# Editing a nanobody against a DNA ligase LigA-related protein

The target is a DNA ligase LigA-related protein from Heyndrickxia sporothermodurans.

Target sequence: MKSPDEIKTLIKRRRRQLTVHSFGYYRLNDNIIDDHTFDKWSNELVQLQQEYPELAKQVELHEYFESFDGSTGFDLPTHLPWVADVWYKLKRYMKEEV

Starting nanobody, numbered sequentially along the chain: EVQLVESGGGLVQAGGSLRLSCAASGRVEALVNVGWFRQAPGKERTFVARIKWNLGDTYYADSVKGRFTISRDNAKNTVYLQMNSLKPEDTAIYYCAASHRFSSEDNYAYWGQGTQVTVSS

Every structure and outcome here comes from computer prediction, with nothing measured in a laboratory.

Step 1. Changing the nanobody's asparagine 54 to arginine, in CDR2, gives a better predicted binder. Both side chains pack against target Tyr25 and hydrogen-bond to target Asn29, but arginine also reaches target Tyr26. That reach may outweigh the losses, which include the hydrogen bonds to Tyr25 and some packing by binder Leu55 and Phe102. This design becomes the current lead.

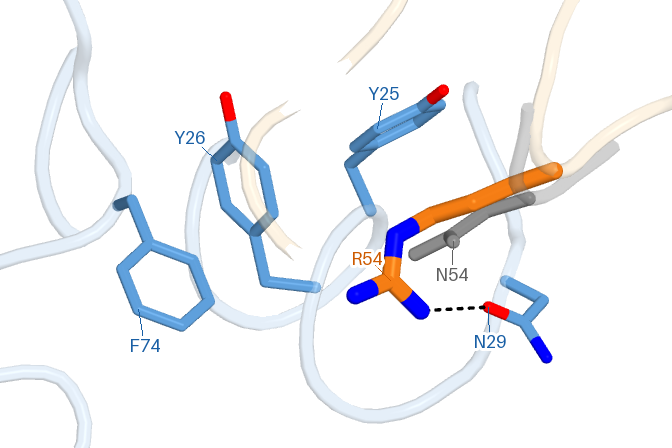
Asparagine 54 to arginine, with the old side chain gray, the new one orange, and target Tyr25, Tyr26 and Asn29 blue. Only one of the repeated predictions is pictured each time, with dashes for its possible hydrogen bonds; the discussion ignores those that don't recur across predictions.

Step 2. Leucine 55 to proline, phenylalanine 102 to tyrosine and aspartate 106 to glutamate together come out far behind in the prediction. In the current lead, Leu55 in CDR2 and Phe102 in CDR3 both rest against target Tyr25, while Asp106 sits near the like-charged target Asp39. The variant cannot be placed reliably, so contacts cannot show which edit is responsible.

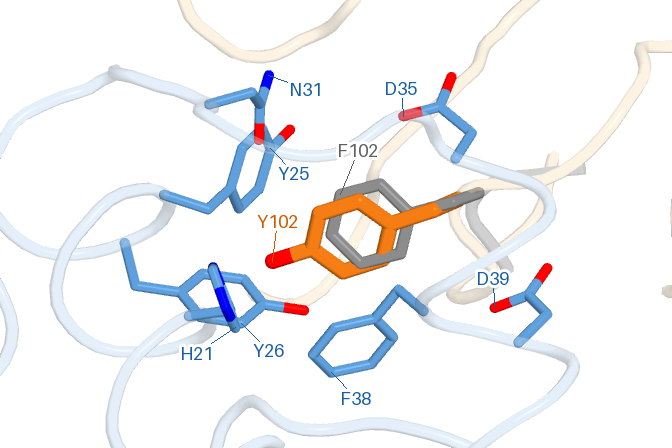
Phenylalanine 102 to tyrosine, among target Tyr25, Asp35, Phe38 and Asp39.

Step 3. With arginine 101 to lysine, in CDR3, the nanobody is predicted to bind more weakly. Lysine keeps the packing on target Asp39 and the hydrogen bond to the backbone of target Gly70. It loses the salt bridge to Asp39, the hydrogen bond to target Asn43 and the contact with target Ser71. Positive charge alone seems unable to replace arginine's broad guanidinium group, which can serve several partners at once.

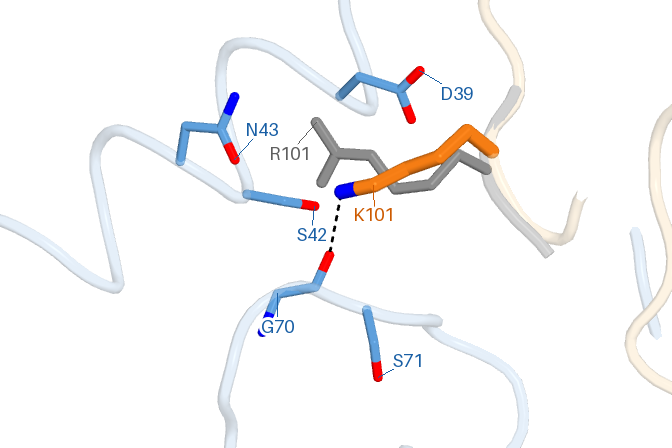
Arginine 101 to lysine, beside target Asp39, Asn43, Gly70 and Ser71.

Step 4. Combining arginine 27 to glycine, arginine 101 to lysine and phenylalanine 102 to tryptophan leaves the prediction about level. Gly27 gives up a salt bridge to target Asp75, and Lys101 loses the same contacts as before. Trp102 newly reaches target His21, Tyr26 and Asn31, which may offset the cost of lysine, although this step does not isolate that effect. The current lead stays.

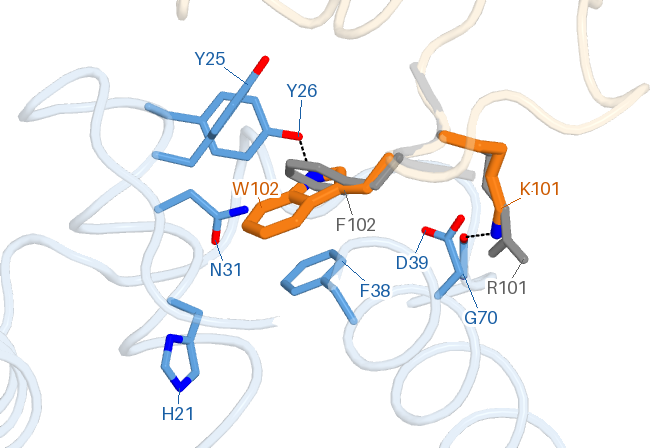
Phenylalanine 102 to tryptophan and arginine 101 to lysine, with target His21, Tyr26, Asp39 and Gly70.

Step 5. Leucine 31 to tyrosine, leucine 55 to phenylalanine and phenylalanine 102 to methionine yield a poorer predicted binder. Binder position 31 loses its glancing touch on target Tyr25, and Phe55 keeps target Asn29 but leaves Tyr25. Met102 retains phenylalanine's partners and adds target Tyr26. Thinner packing around Tyr25 is a plausible cause, but no single edit can be blamed.

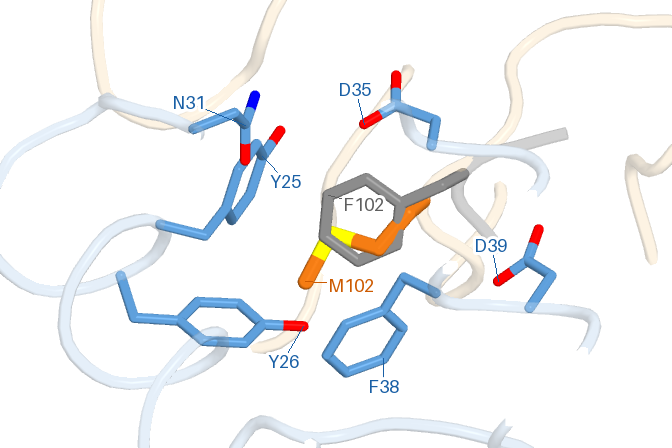
Phenylalanine 102 to methionine, near target Tyr25, Tyr26, Asp35 and Phe38.

Step 6. Arginine 101 to serine is predicted to bind far more weakly, and no dependable arrangement of the complex emerges. Serine is short and uncharged, so it presumably cannot span target Asp39, Asn43 and Gly70 as arginine does.

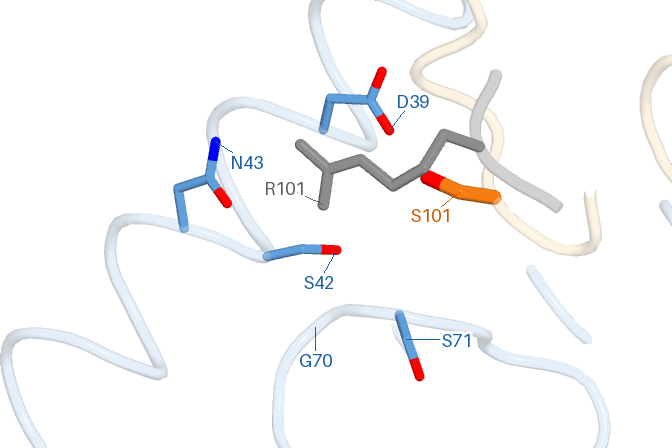
Arginine 101 to serine, with target Asp39, Asn43 and Gly70.

Step 7. Alanine 30 to leucine, leucine 55 to glutamine and phenylalanine 102 to tyrosine make a much poorer predicted binder. In the current lead, Ala30 lies against target Phe74, and Leu55 and Phe102 against target Tyr25. The new contacts are too uncertain to read. Tyr102 also appears in step 2, which casts suspicion on its added hydroxyl, but both steps replace Leu55 as well.

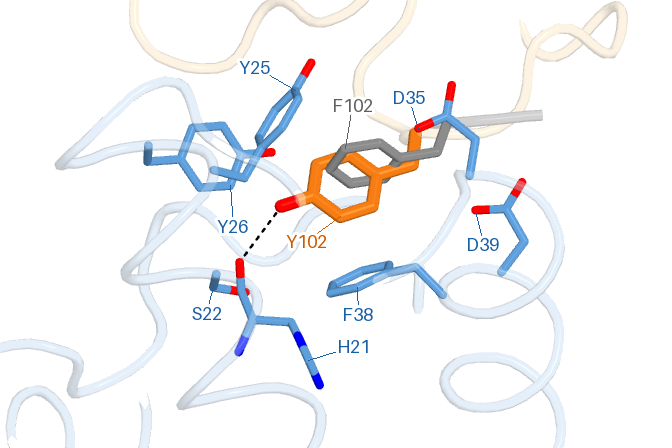
Phenylalanine 102 to tyrosine, beside target His21, Ser22, Tyr25 and Phe38.

Step 8. Arginine 27 to serine, in CDR1, leaves predicted binding essentially unchanged. The salt bridge to target Asp75 disappears, and serine makes no lasting contact in its place. The bridge apparently contributes little, as often happens when charged groups can interact with water instead. The current lead keeps Arg27.

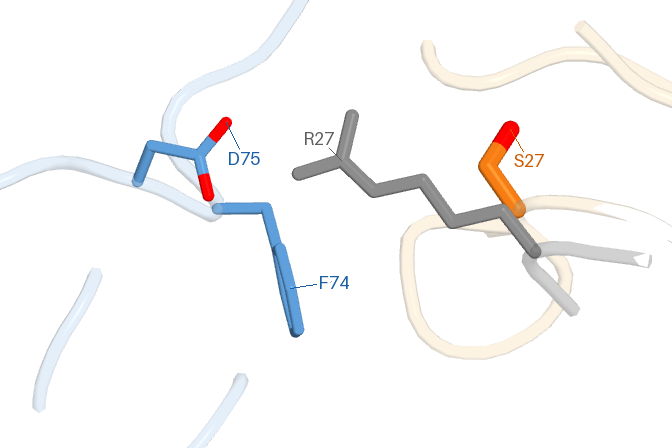
Arginine 27 to serine, near target Phe74 and Asp75.

Step 9. Arginine 54 to isoleucine comes out behind in the prediction. Isoleucine packs against target Tyr25, Tyr26 and Asn29, but its hydrocarbon side chain cannot keep the hydrogen bond to Asn29. This suggests that the site rewards a polar group as well as packing.

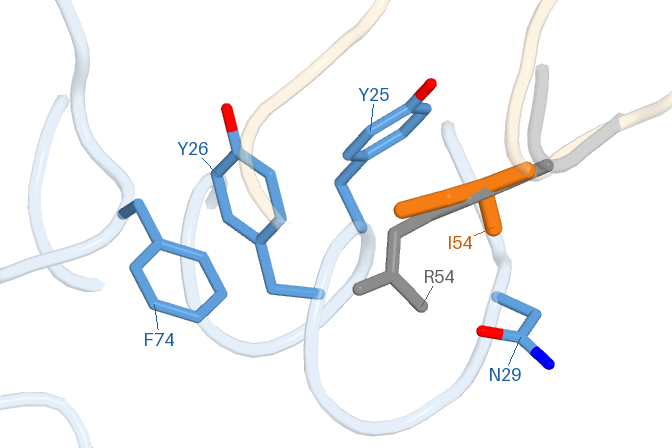
Arginine 54 to isoleucine, with target Tyr25, Tyr26 and Asn29.

Step 10. With phenylalanine 102 to tryptophan alone, the nanobody is predicted to bind more tightly. Tryptophan preserves the packing on target Tyr25, Asp35 and Phe38 and the backbone hydrogen bond to target Asp39. It also reaches target His21 and Asn31 and hydrogen-bonds to target Tyr26. The larger indole ring, with its NH donor, seems to suit this partly aromatic, partly polar patch. Trp102 joins Arg54 in the current lead.

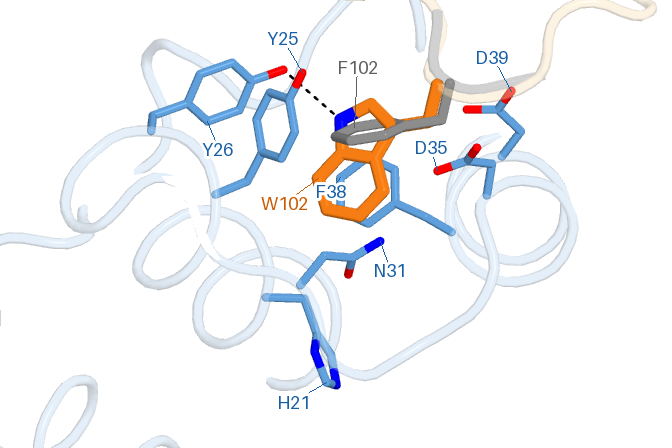
Phenylalanine 102 to tryptophan, among target His21, Tyr25, Tyr26, Asn31 and Phe38.

Step 11. Valine 32 to asparagine, arginine 54 to proline and histidine 100 to asparagine fall far behind in the prediction. In the current lead, Val32 touches target Tyr25, Arg54 hydrogen-bonds to target Asn29 and the Tyr26 backbone, and His100 meets target Thr72. Proline cannot make those bonds and may distort CDR2, but without a trustworthy model of the complex the cause stays open.

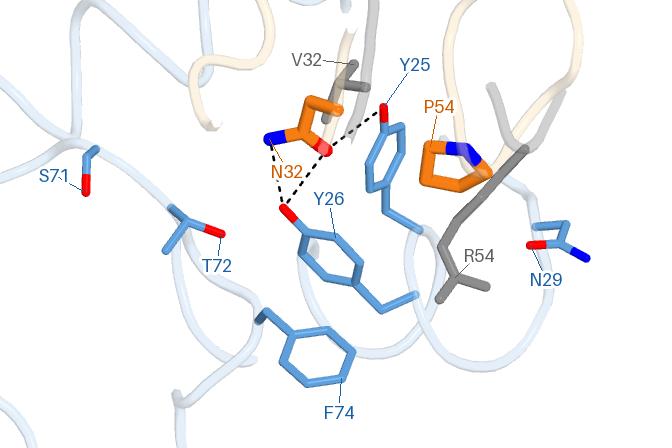
Arginine 54 to proline and valine 32 to asparagine, near target Tyr25, Tyr26 and Asn29.

Step 12. Arginine 101 to glycine gives a far poorer predicted binder, whose position on the target is uncertain. Glycine has no side chain to offer target Asp39, Asn43 or Gly70, and it may also make CDR3 more flexible.

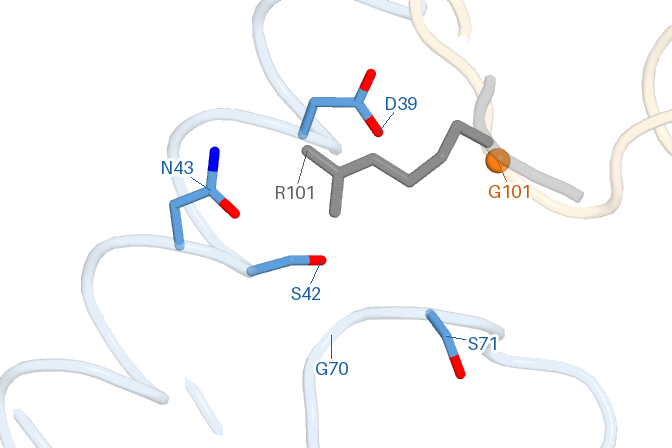
Arginine 101 to glycine, beside target Asp39, Asn43 and Gly70.

Step 13. Histidine 100 to leucine, serine 103 to alanine and alanine 109 to asparagine, all in CDR3, come out ahead in the prediction. Leu100 rests on target Thr72 as histidine did. Ala103 keeps its contact with target Asp35 and its backbone hydrogen bond to target Asp39, and adds packing on target His36. Asn109 has no stable target partner. Binder Asp106 also no longer lies close to Asp39, so extra packing and reduced repulsion may both help. The credit cannot be divided, and all three edits enter the current lead.

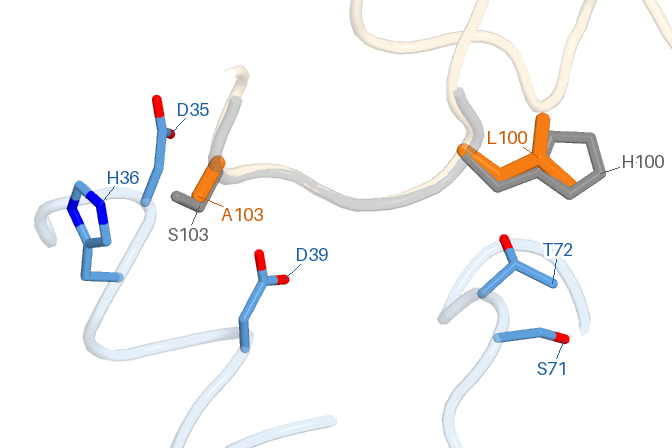
Serine 103 to alanine and histidine 100 to leucine, with target Asp35, His36, Asp39 and Thr72.

Step 14. Changing tryptophan 102 to phenylalanine weakens predicted binding. The smaller ring loses target His21, Asn31 and Ile33, along with the hydrogen bond to target Tyr26. A new backbone hydrogen bond from binder Leu31 to target Tyr25 apparently does not compensate, and the result agrees with step 10.

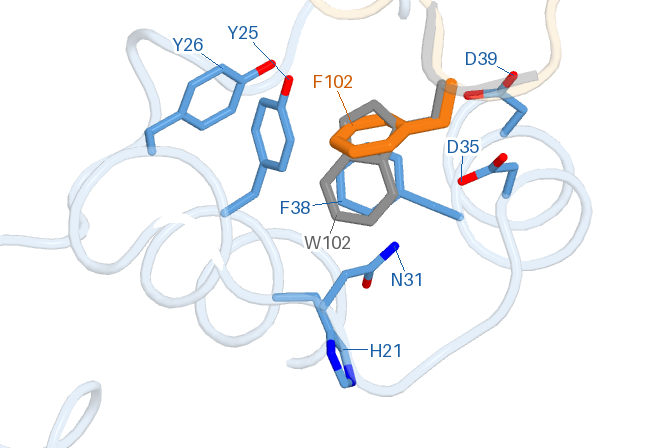
Tryptophan 102 to phenylalanine, among target His21, Tyr25, Tyr26 and Asn31.

Step 15. Arginine 54 to tyrosine produces a poorer predicted binder. Tyrosine covers the same target residues, Tyr25, Tyr26 and Asn29, but lacks the hydrogen bonds to Asn29 and the Tyr26 backbone. As with isoleucine, packing alone appears to fall short, perhaps because the rigid ring cannot bring its hydroxyl to those partners.

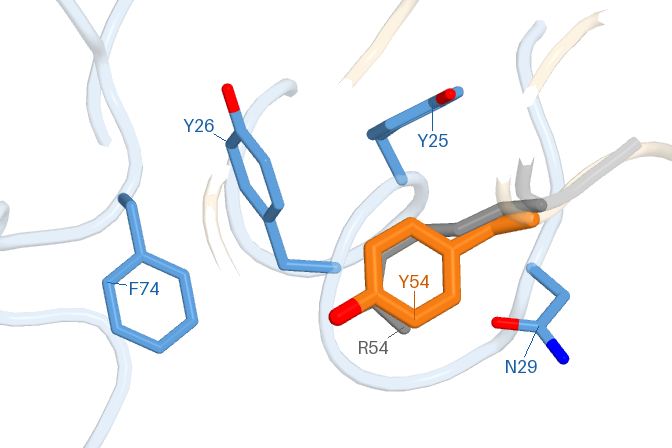
Arginine 54 to tyrosine, beside target Tyr25, Tyr26 and Asn29.

Step 16. After valine 32 to arginine, in CDR1, the nanobody is predicted to bind much more weakly. Valine sits against target Tyr25, whereas the variant has no credible placement. A long, charged side chain probably fits badly in a space occupied by a compact, nonpolar one.

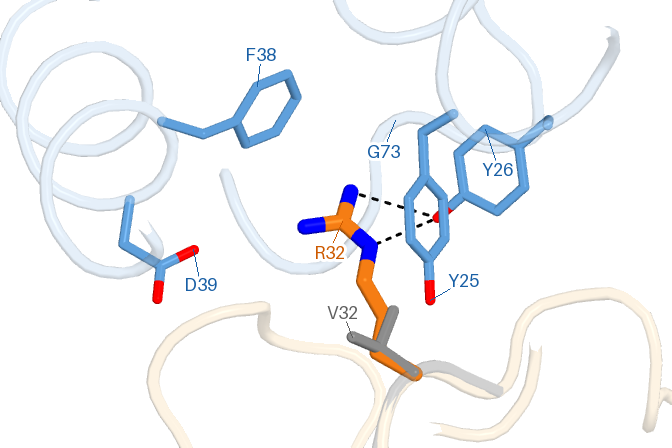
Valine 32 to arginine, near target Tyr25, Tyr26 and Phe38.

Step 17. Arginine 101 to histidine lands far behind in the prediction. Histidine touches only target Ser71, losing the salt bridge to target Asp39 and the hydrogen bonds to target Asn43 and Gly70. Being shorter and mostly neutral, it seems to lack both the reach and the charge.

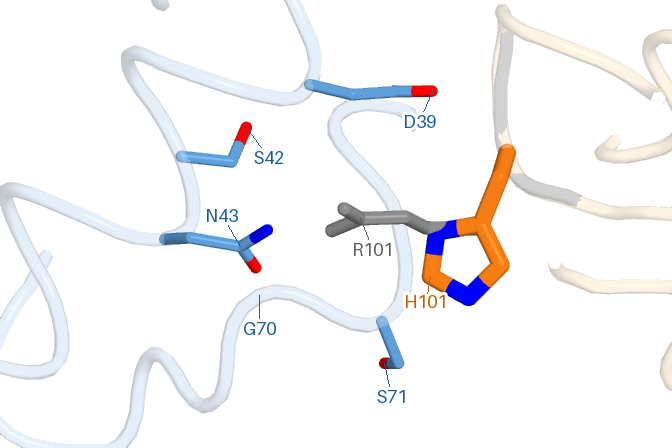
Arginine 101 to histidine, with target Asp39, Asn43, Gly70 and Ser71.

Step 18. Arginine 101 to threonine, tryptophan 102 to phenylalanine and alanine 103 to serine give a much poorer predicted binder. Thr101 retains only target Ser71, and Phe102 loses tryptophan's extra contacts. Binder Ser103 and Glu105 both lose their hold on target His36, with Glu105 giving up a hydrogen bond, while binder Leu31 gains a backbone bond to target Tyr25. Earlier single edits suggest that positions 101 and 102 both contribute to the drop.

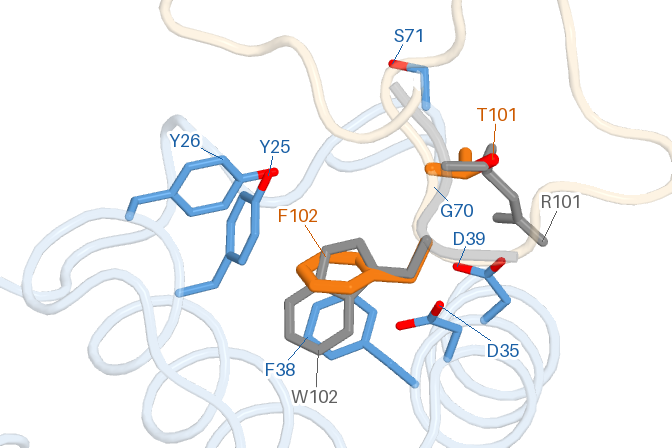
Tryptophan 102 to phenylalanine and arginine 101 to threonine, near target Tyr25, Phe38, Asp39 and Ser71.

The best design overall is the one from step 13, carrying Arg54, Leu100, Trp102, Ala103 and Asn109. It is a far better predicted binder than the starting nanobody, and its interface is modelled with confidence.

Final sequence: EVQLVESGGGLVQAGGSLRLSCAASGRVEALVNVGWFRQAPGKERTFVARIKWRLGDTYYADSVKGRFTISRDNAKNTVYLQMNSLKPEDTAIYYCAASLRWASEDNYNYWGQGTQVTVSS

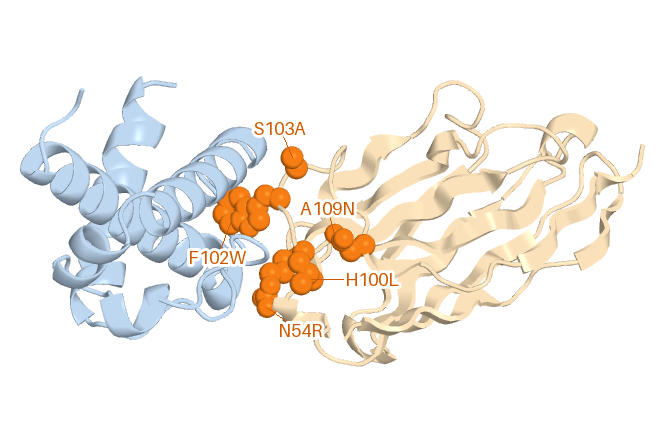
The whole final complex, with the target pale blue, the binder pale orange and the side chains that differ from the start as orange spheres.

## What this target wants from a binder

The predictions favor an interface anchored by binder positions 101 and 102. Position 101 calls for arginine, which links target Asp39, Asn43 and the Gly70 backbone. Position 102 does best with tryptophan, which spreads across the patch around target Tyr25 and Phe38 and hydrogen-bonds to target Tyr26. In CDR2, position 54 favors arginine, apparently because it combines packing on these tyrosines with hydrogen bonding.

Around these anchors, the favored design keeps nonpolar Val32 and Leu55 against target Tyr25. Leu100, Ala103 and Asn109 are supported only as a group. Binder Lys52 pairs with target Asp35, but its importance is untested, and the salt bridge from binder Arg27 appears dispensable.

The predictions argue against replacing Arg101, even with lysine, and strongly against serine, glycine or histidine there. They also disfavor arginine at position 32 and side chains at position 54 that pack without hydrogen bonding. Proline in CDR2 and tyrosine at position 102 deserve caution, although both appear only alongside other edits.